User: How can a nanobody grip a surface that mixes greasy side chains with charged ones, when covering a charge means stripping away its water? The target is an Imm33 domain-containing immunity protein from Acinetobacter.

Target: MKSYQLSPTQIQTLVPHMGSCIASGMITVQGLKVAYMYREEAQSSDESGWVFLSGEEGDDYIEDPENLGFYEVNVIANYDADIIAYLNAPAGSHFARNEQGVFERIDFEAMDLE

Starting nanobody: EVQLVESGGGLVQPGGSLRLSCAASGFTIEDAFMSWVRQAPGKGLEWIGRIYEIGGINYNPSLKSLVTISRDNSKNTLYLQMNSLRAEDTATYYCARDAIRPARRGIFDREFDYWGQGTTVTVSS

Backbone model:
Amino acid sequence: MKSYQLSPTQIQTLVPHMGSCIASGMITVQGLKVAYMYREEAQSSDESGWVFLSGEEGDDYIEDPENLGFYEVNVIANYDADIIAYLNAPAGSHFARNEQGVFERIDFEAMDLE
Amino acid sequence: EVQLVESGGGLVQPGGSLRLSCAASGFTIEDAFMSWVRQAPGKGLEWIGRIYEIGGINYNPSLKSLVTISRDNSKNTLYLQMNSLRAEDTATYYCARDAIRPARRGIFDREFDYWGQGTTVTVSS
Repeated sequence: MKSYQLSPTQIQTLVPHMGSCIASGMITVQGLKVAYMYREEAQSSDESGWVFLSGEEGDDYIEDPENLGFYEVNVIANYDADIIAYLNAPAGSHFARNEQGVFERIDFEAMDLE
Repeated sequence: EVQLVESGGGLVQPGGSLRLSCAASGFTIEDAFMSWVRQAPGKGLEWIGRIYEIGGINYNPSLKSLVTISRDNSKNTLYLQMNSLRAEDTATYYCARDAIRPARRGIFDREFDYWGQGTTVTVSS
């Protein structure tokens, strides 16, 4: 088991069940906040389509499957409650934190990781 | 070497119960995302459910009332408990390890990177 910042007993129900998501270990293991989030079309009925990234991920980090994980969306909400207001956005939605730390809608090209 | 070995299949009468096991070697099952899937004769794969490293267990909504997934980390083993079995539950049952694969920058595919050989459940009078 990875050394997660939050234990299972620390996870509170902040959002109703809405399926699984993908998230970077920089959020769940290193404790960084979400800086990029976007919703893809769900591939199965148990998926939300959400992907959450810290913005600090380089290409090498993203390409190592050990650095990503599947989570219930509620788990990521416990790491960063600021995502909650955006979780009902439709598939195709993309958000990034601006300089003031507030999420704003962006297009897909602005999420390209260099 | 990663291996997944399912067991516990067999012939069962309608209404019966069965517990399947998936013994893992070559990796620690607690550190993985594991799924149960099944394939009825002549049909495609049907995902049953997934157990997460944290955050619990998700089930296919159509099967949620019939199945329970659990694991025993000390035995490195995943379980599928099935109840109230029907003829339509006749299938080969597999455990599989979920993986995330980058497709493009910022786009990820979900796939199963390792599979067991399967164990066959036949529900018949």

Reply: It has to match both shape and polarity. All structures and effects here come from computation, not from laboratory measurement. Each candidate carries binder substitutions and is compared with the baseline, the best design so far. Numbering is sequential along each chain, not by an antibody scheme.

User: What do p.Asp31Tyr and p.Asn58Ser do together?

Reply: They are expected to hurt. Originally, Asp31 in CDR1 hydrogen-bonds to the backbone of target Met1, and Asn58 in CDR2 rests against target His17. The candidate cannot be placed reliably, so its contacts are unknown.

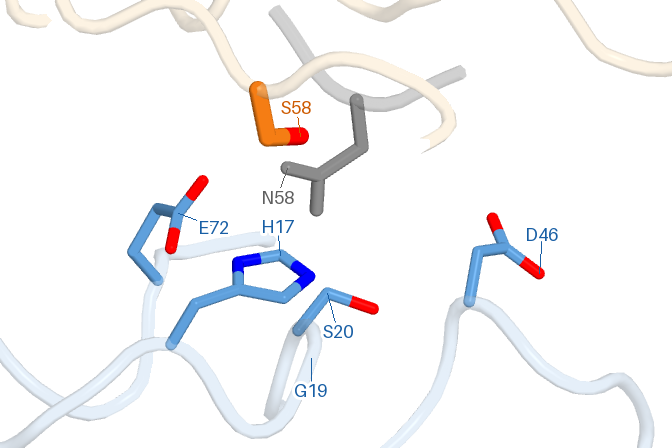
Substitution p.Asn58Ser, old side chain gray and new orange, with target residues including His17, Asp46 and Glu72 in blue. Here and below, any dashes link polar atoms that lie close in one sampled model; only those that persist from model to model count as bonds in the text.

User: And p.Asn58Ser alone?

Reply: Computed binding is essentially unchanged, so the baseline stays. Serine leaves target His17 and only grazes Glu72. This suggests that the previous loss involves Tyr31.

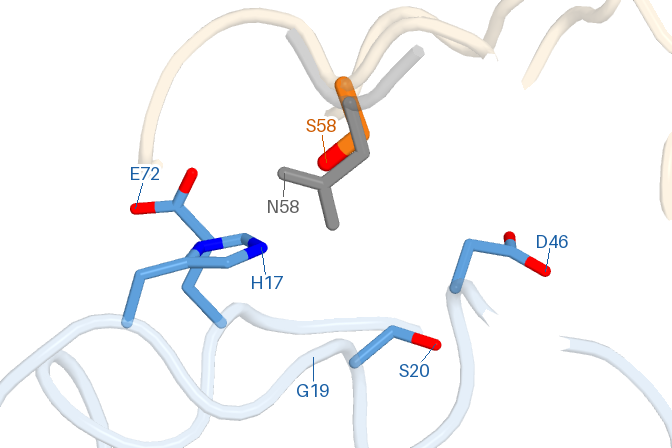
Substitution p.Asn58Ser with target His17, Asp46 and Glu72.

User: What about p.Phe33Tyr with p.Ile100Tyr?

Reply: This candidate is predicted to bind worse. Both original residues touch target Gly69 and Phe70, and Ile100 in CDR3 also meets target Ile22 and Leu68. No dependable structure emerges to implicate either tyrosine.

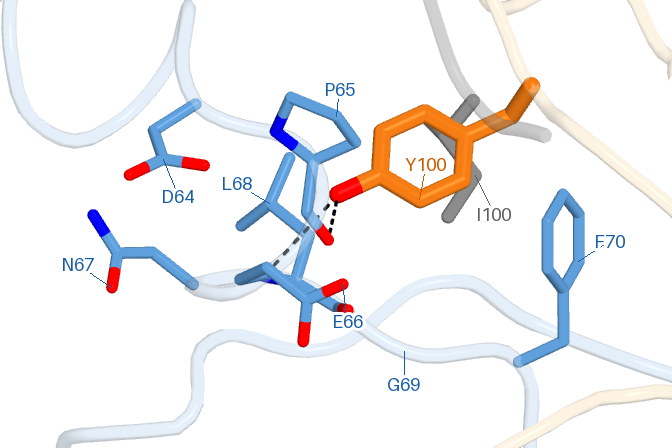
Substitution p.Ile100Tyr with target Leu68, Gly69 and Phe70.

User: How does p.Asp109Thr fare?

Reply: The predicted effect is negative. Asp109 in CDR3 only brushes target Gln43, and the candidate's placement is uncertain, so contacts do not explain this.

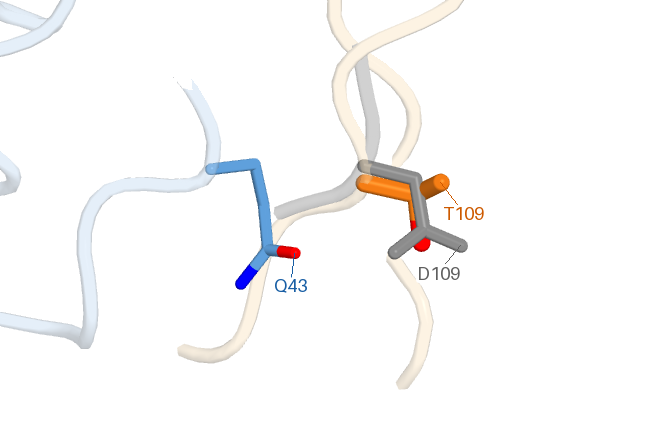
Substitution p.Asp109Thr with target Gln43.

User: And p.Phe33Thr with p.Ile54Tyr?

Reply: Computed binding goes up sharply, making this the baseline. The smaller Thr33 retains contact with target Phe70. Tyr54 in CDR2 keeps isoleucine's target partners, Tyr4, Tyr71 and Val75, adds Pro8 and Ile11, and hydrogen-bonds to Tyr79 and the Leu6 backbone. Fuller coverage of this hydrophobic patch may contribute, though neither substitution is tested alone.

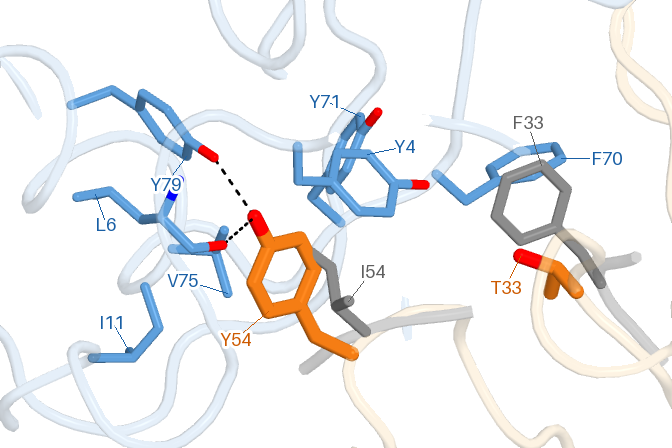
Substitutions p.Ile54Tyr and p.Phe33Thr with target Tyr4, Leu6, Phe70 and Tyr79.

User: What about p.Tyr54Ile with p.Arg105Gly?

Reply: They are predicted to weaken binding. Ile54 loses tyrosine's hydrogen bonds and its contact with target Ile11 and Val75, while Gly105 in CDR3 gives up a salt bridge to target Asp112. Either loss could matter.

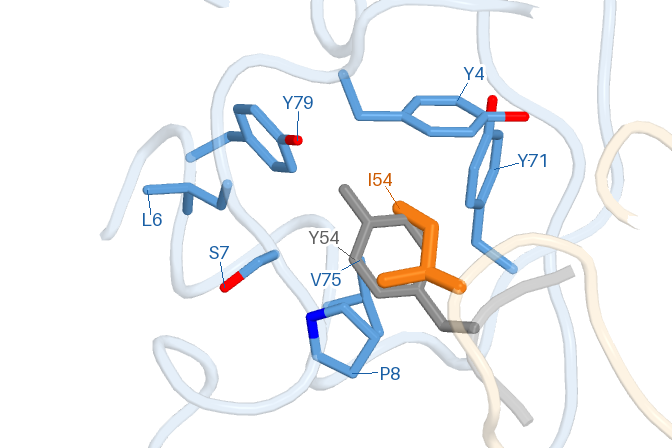
Substitution p.Tyr54Ile with target Tyr4, Pro8 and Tyr71.

User: And p.Arg50Asn with p.Arg110Asn?

Reply: Computed binding goes down. Arg50 in CDR2 pairs with target Asp46, and Arg110 in CDR3 with target Glu47. Short, neutral asparagines lose both salt bridges, probably leaving this acidic loop poorly matched.

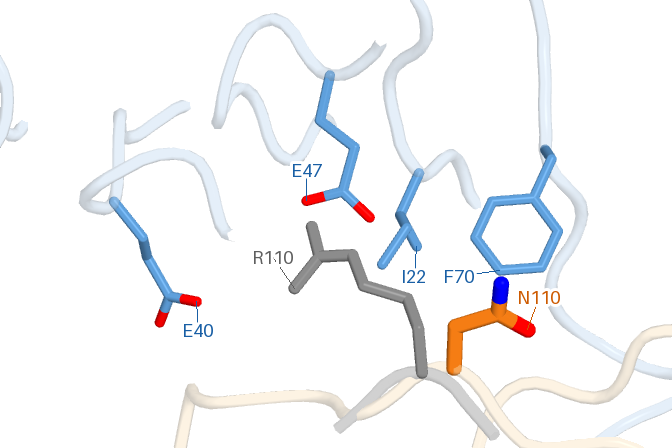
Substitution p.Arg110Asn with target Ile22, Glu47 and Phe70.

User: What comes of p.Thr33Arg with p.Phe108Trp?

Reply: The pair is expected to hurt. Arg33 gains a salt bridge to target Glu47, and Trp108 in CDR3 adds hydrogen bonds while keeping phenylalanine's place among target Ile22, Val51, Ile62 and Leu68. However, binder Glu53 loses polar links to target Lys2 and Tyr4, so the extra bulk may disturb the fit elsewhere.

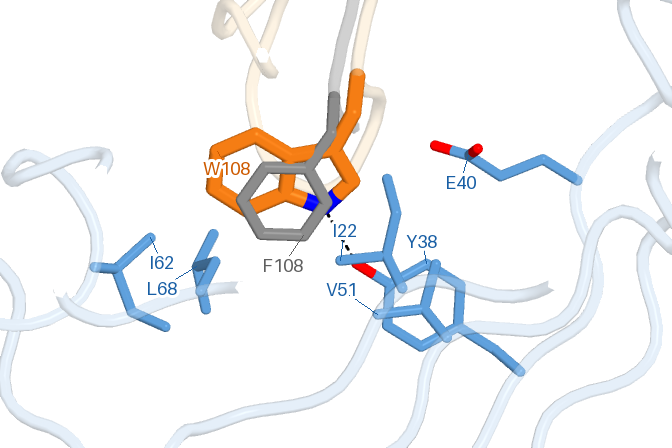
Substitution p.Phe108Trp with target Ile22, Tyr38, Val51 and Leu68.

User: What does p.Asn58Ser do on this baseline?

Reply: Here it is predicted to strengthen binding, and it is kept. Serine stays against target Asp46 but drops asparagine's hydrogen bond to His17, while binder Arg105 gains one to the backbone of target Met111. The local contacts offer no clear reason, and the effect evidently depends on the surrounding sequence.

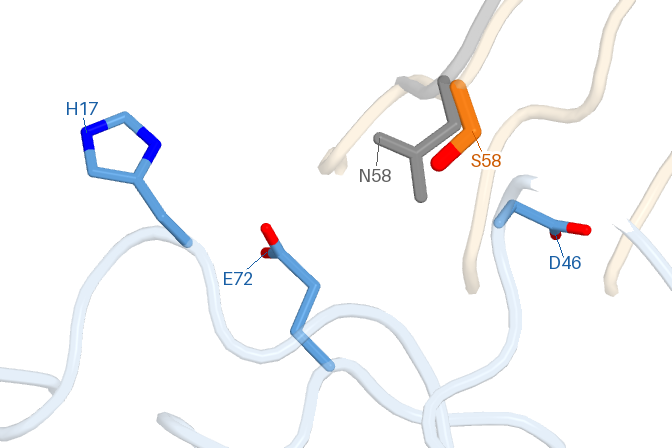
Substitution p.Asn58Ser with target His17, Asp46 and Glu72.

User: And p.Tyr54Glu with p.Ile100Leu?

Reply: This candidate is predicted to bind far worse. Of tyrosine's target partners, Glu54 keeps only Tyr4 and Tyr71, and Leu100 loses target Gly69. A charge on a hydrophobic patch is plausibly costly, but leucine's different branching may share the blame.

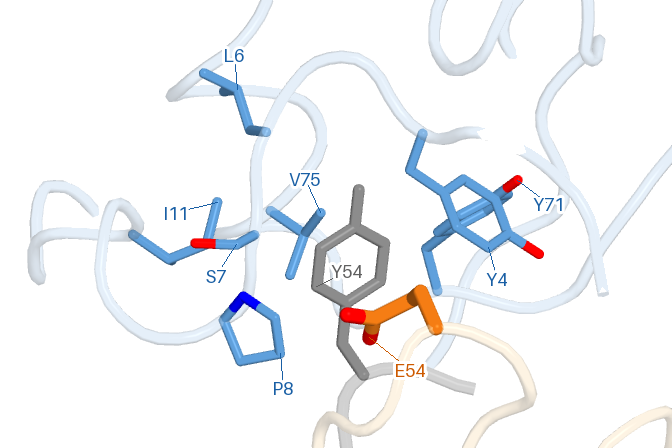
Substitution p.Tyr54Glu with target Tyr4, Ile11, Tyr71 and Val75.

User: How about p.Arg105Lys?

Reply: The predicted effect is neutral, and arginine stays. Lysine preserves the hydrogen bond to the backbone of target Met111. Its added contacts with the target's Phe108 and Leu113 bring no apparent benefit.

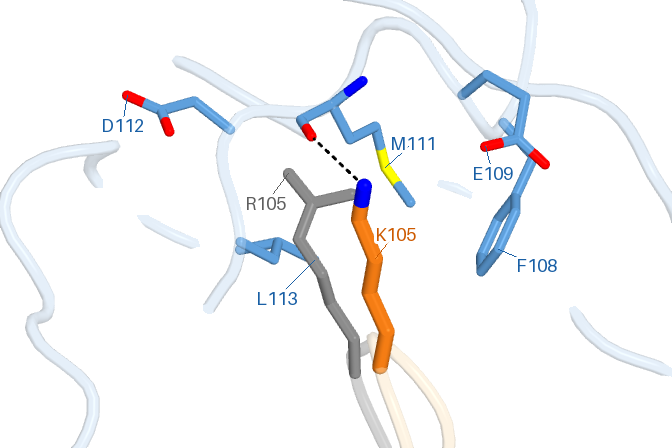
Substitution p.Arg105Lys with target Phe108, Met111 and Leu113.

User: And p.Ile107Thr with p.Arg110Pro?

Reply: Computed binding goes down steeply. Thr107 sits against target Glu40, which isoleucine only skims, but Pro110 loses arginine's salt bridges to target Glu40 and Glu47. Proline may also constrain CDR3 unfavorably.

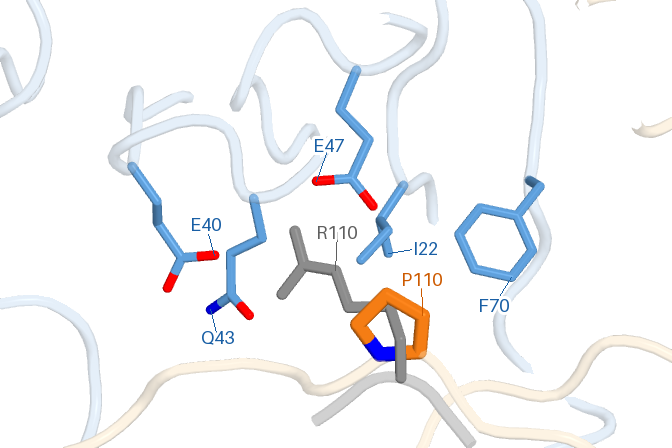
Substitution p.Arg110Pro with target Glu40, Glu47 and Phe70.

User: What about p.Arg110His alone?

Reply: It is predicted to weaken binding. Histidine still touches target Phe70 and hydrogen-bonds to Glu47, but both salt bridges and the contact with target Ile22 disappear. This single substitution suggests that arginine's reach and charge matter.

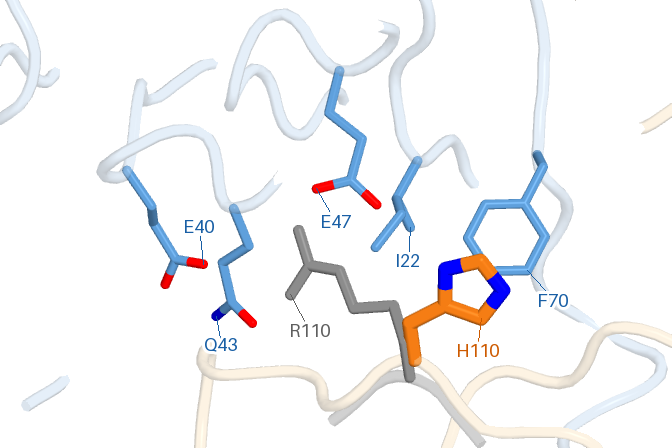
Substitution p.Arg110His with target Ile22, Glu40, Glu47 and Phe70.

User: And p.Arg50Asn with p.Phe108Tyr?

Reply: The predicted effect is negative. Asn50 gives up the salt bridge to target Asp46, and binder Arg110 picks up that partner while releasing target Glu40. Tyr108 trades target Ile62 for Ile22 and brings a hydroxyl into greasy surroundings. Either substitution could be responsible.

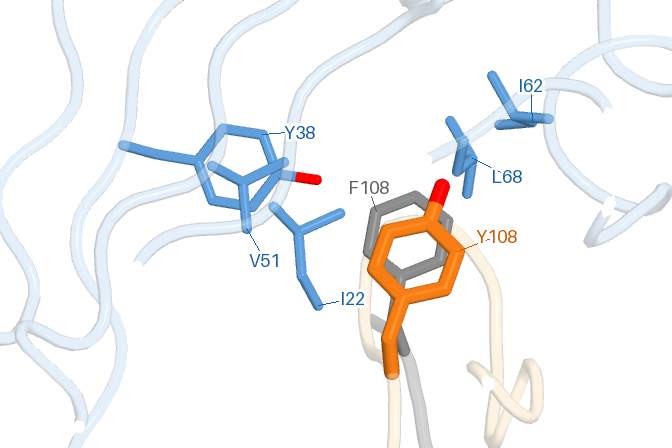
Substitution p.Phe108Tyr with target Ile22, Val51, Ile62 and Leu68.

User: What do p.Asp31Trp and p.Tyr54Ile do?

Reply: They are expected to help, and both enter the baseline. Trp31 keeps aspartate's contacts with target Met1 and Lys2, and its broad ring also reaches Tyr4. Ile54 forfeits tyrosine's hydrogen bonds but here covers the hydrophobic patch, adding target Thr28. Since p.Tyr54Ile also appears in a losing pair, tryptophan may drive the gain, though no candidate isolates it.

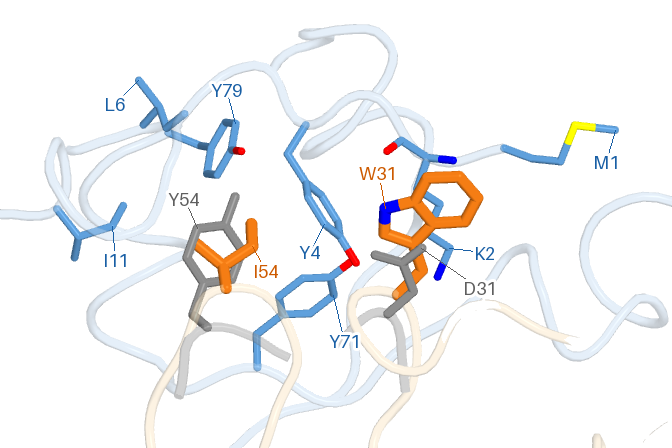
Substitutions p.Tyr54Ile and p.Asp31Trp with target Met1, Lys2, Tyr4 and Tyr71.

User: And p.Glu30Arg with p.Ile100Leu?

Reply: The predicted effect is strongly negative. In the baseline, Glu30 in CDR1 scarcely reaches target Tyr4, whereas Ile100 nestles against target Ile22, Leu68, Gly69 and Phe70. Leu100 features in another large loss here, which is suspicious, but the candidate has no trustworthy structure and Arg30 cannot be cleared.

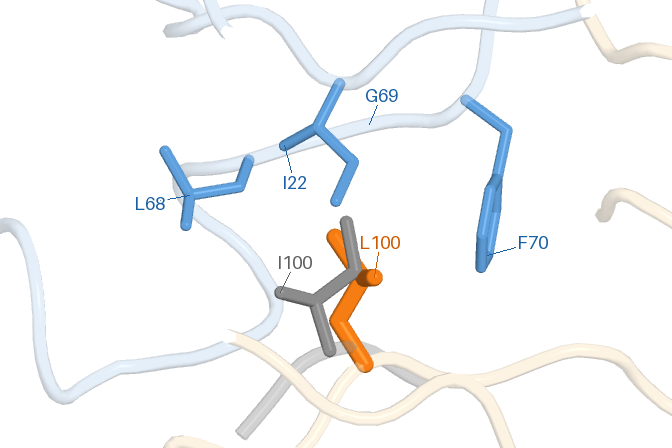
Substitution p.Ile100Leu with target Ile22, Leu68, Gly69 and Phe70.

User: How about p.Gly56Gln with p.Arg110Lys?

Reply: This candidate is predicted to bind much worse. Gln56 in CDR2 makes fuller contact with target Glu72 than glycine does. Lys110 pairs with target Asp46 instead of Glu40 and Glu47, and binder Trp31 loses packing against target Lys2 and Tyr4. Positive charge alone may not suffice at 110, although replacing glycine could also strain CDR2.

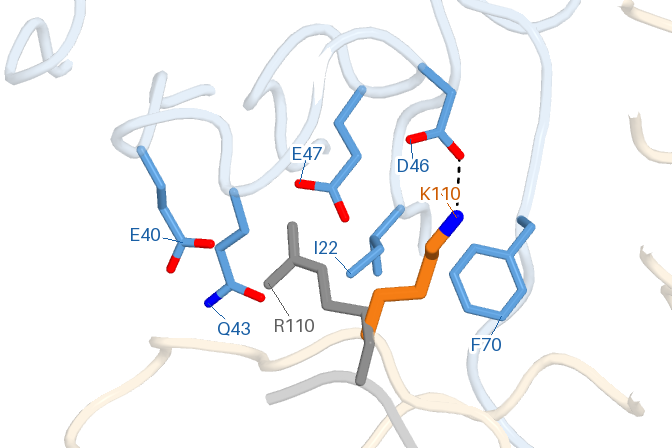
Substitution p.Arg110Lys with target Glu40, Asp46 and Glu47.

User: Which design ranks highest overall?

Reply: The one carrying p.Asp31Trp, p.Phe33Thr and p.Asn58Ser, with Ile54 as at the start. It is predicted to bind far better than the starting nanobody, and its interface is modelled with confidence.

Final nanobody: EVQLVESGGGLVQPGGSLRLSCAASGFTIEWATMSWVRQAPGKGLEWIGRIYEIGGISYNPSLKSLVTISRDNSKNTLYLQMNSLRAEDTATYYCARDAIRPARRGIFDREFDYWGQGTTVTVSS

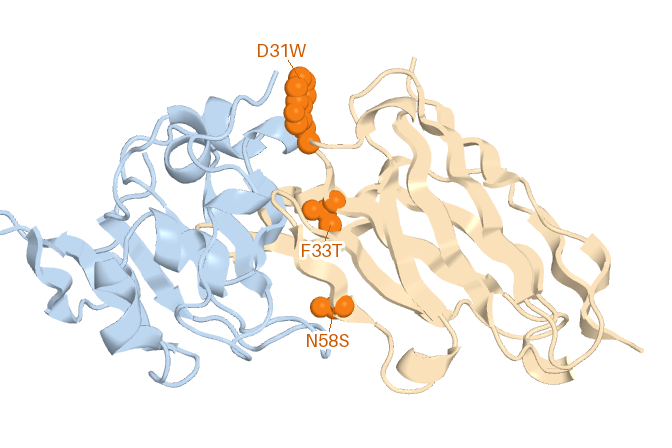
The whole final complex, target pale blue and binder pale orange, with side chains that differ from the start as orange spheres.

User: So what does this target want from a binder?

Reply: The predictions favor hydrophobic packing flanked by well-placed arginines. Binder Ile100 and Phe108 cover the patch around target Ile22 and Leu68, while Arg50 and Arg110 answer target Asp46, Glu40 and Glu47. The evidence is most direct for Arg110.

In combination, they also favor tryptophan at binder position 31 against the target's N-terminus, a compact threonine at 33, isoleucine or tyrosine at 54, and serine at 58.

They argue against replacing binder Arg110 or Asp109. Paired substitutions also warn, less conclusively, against removing Arg50, placing an acid at 54, or exchanging Ile100 or Phe108, even for close chemical relatives.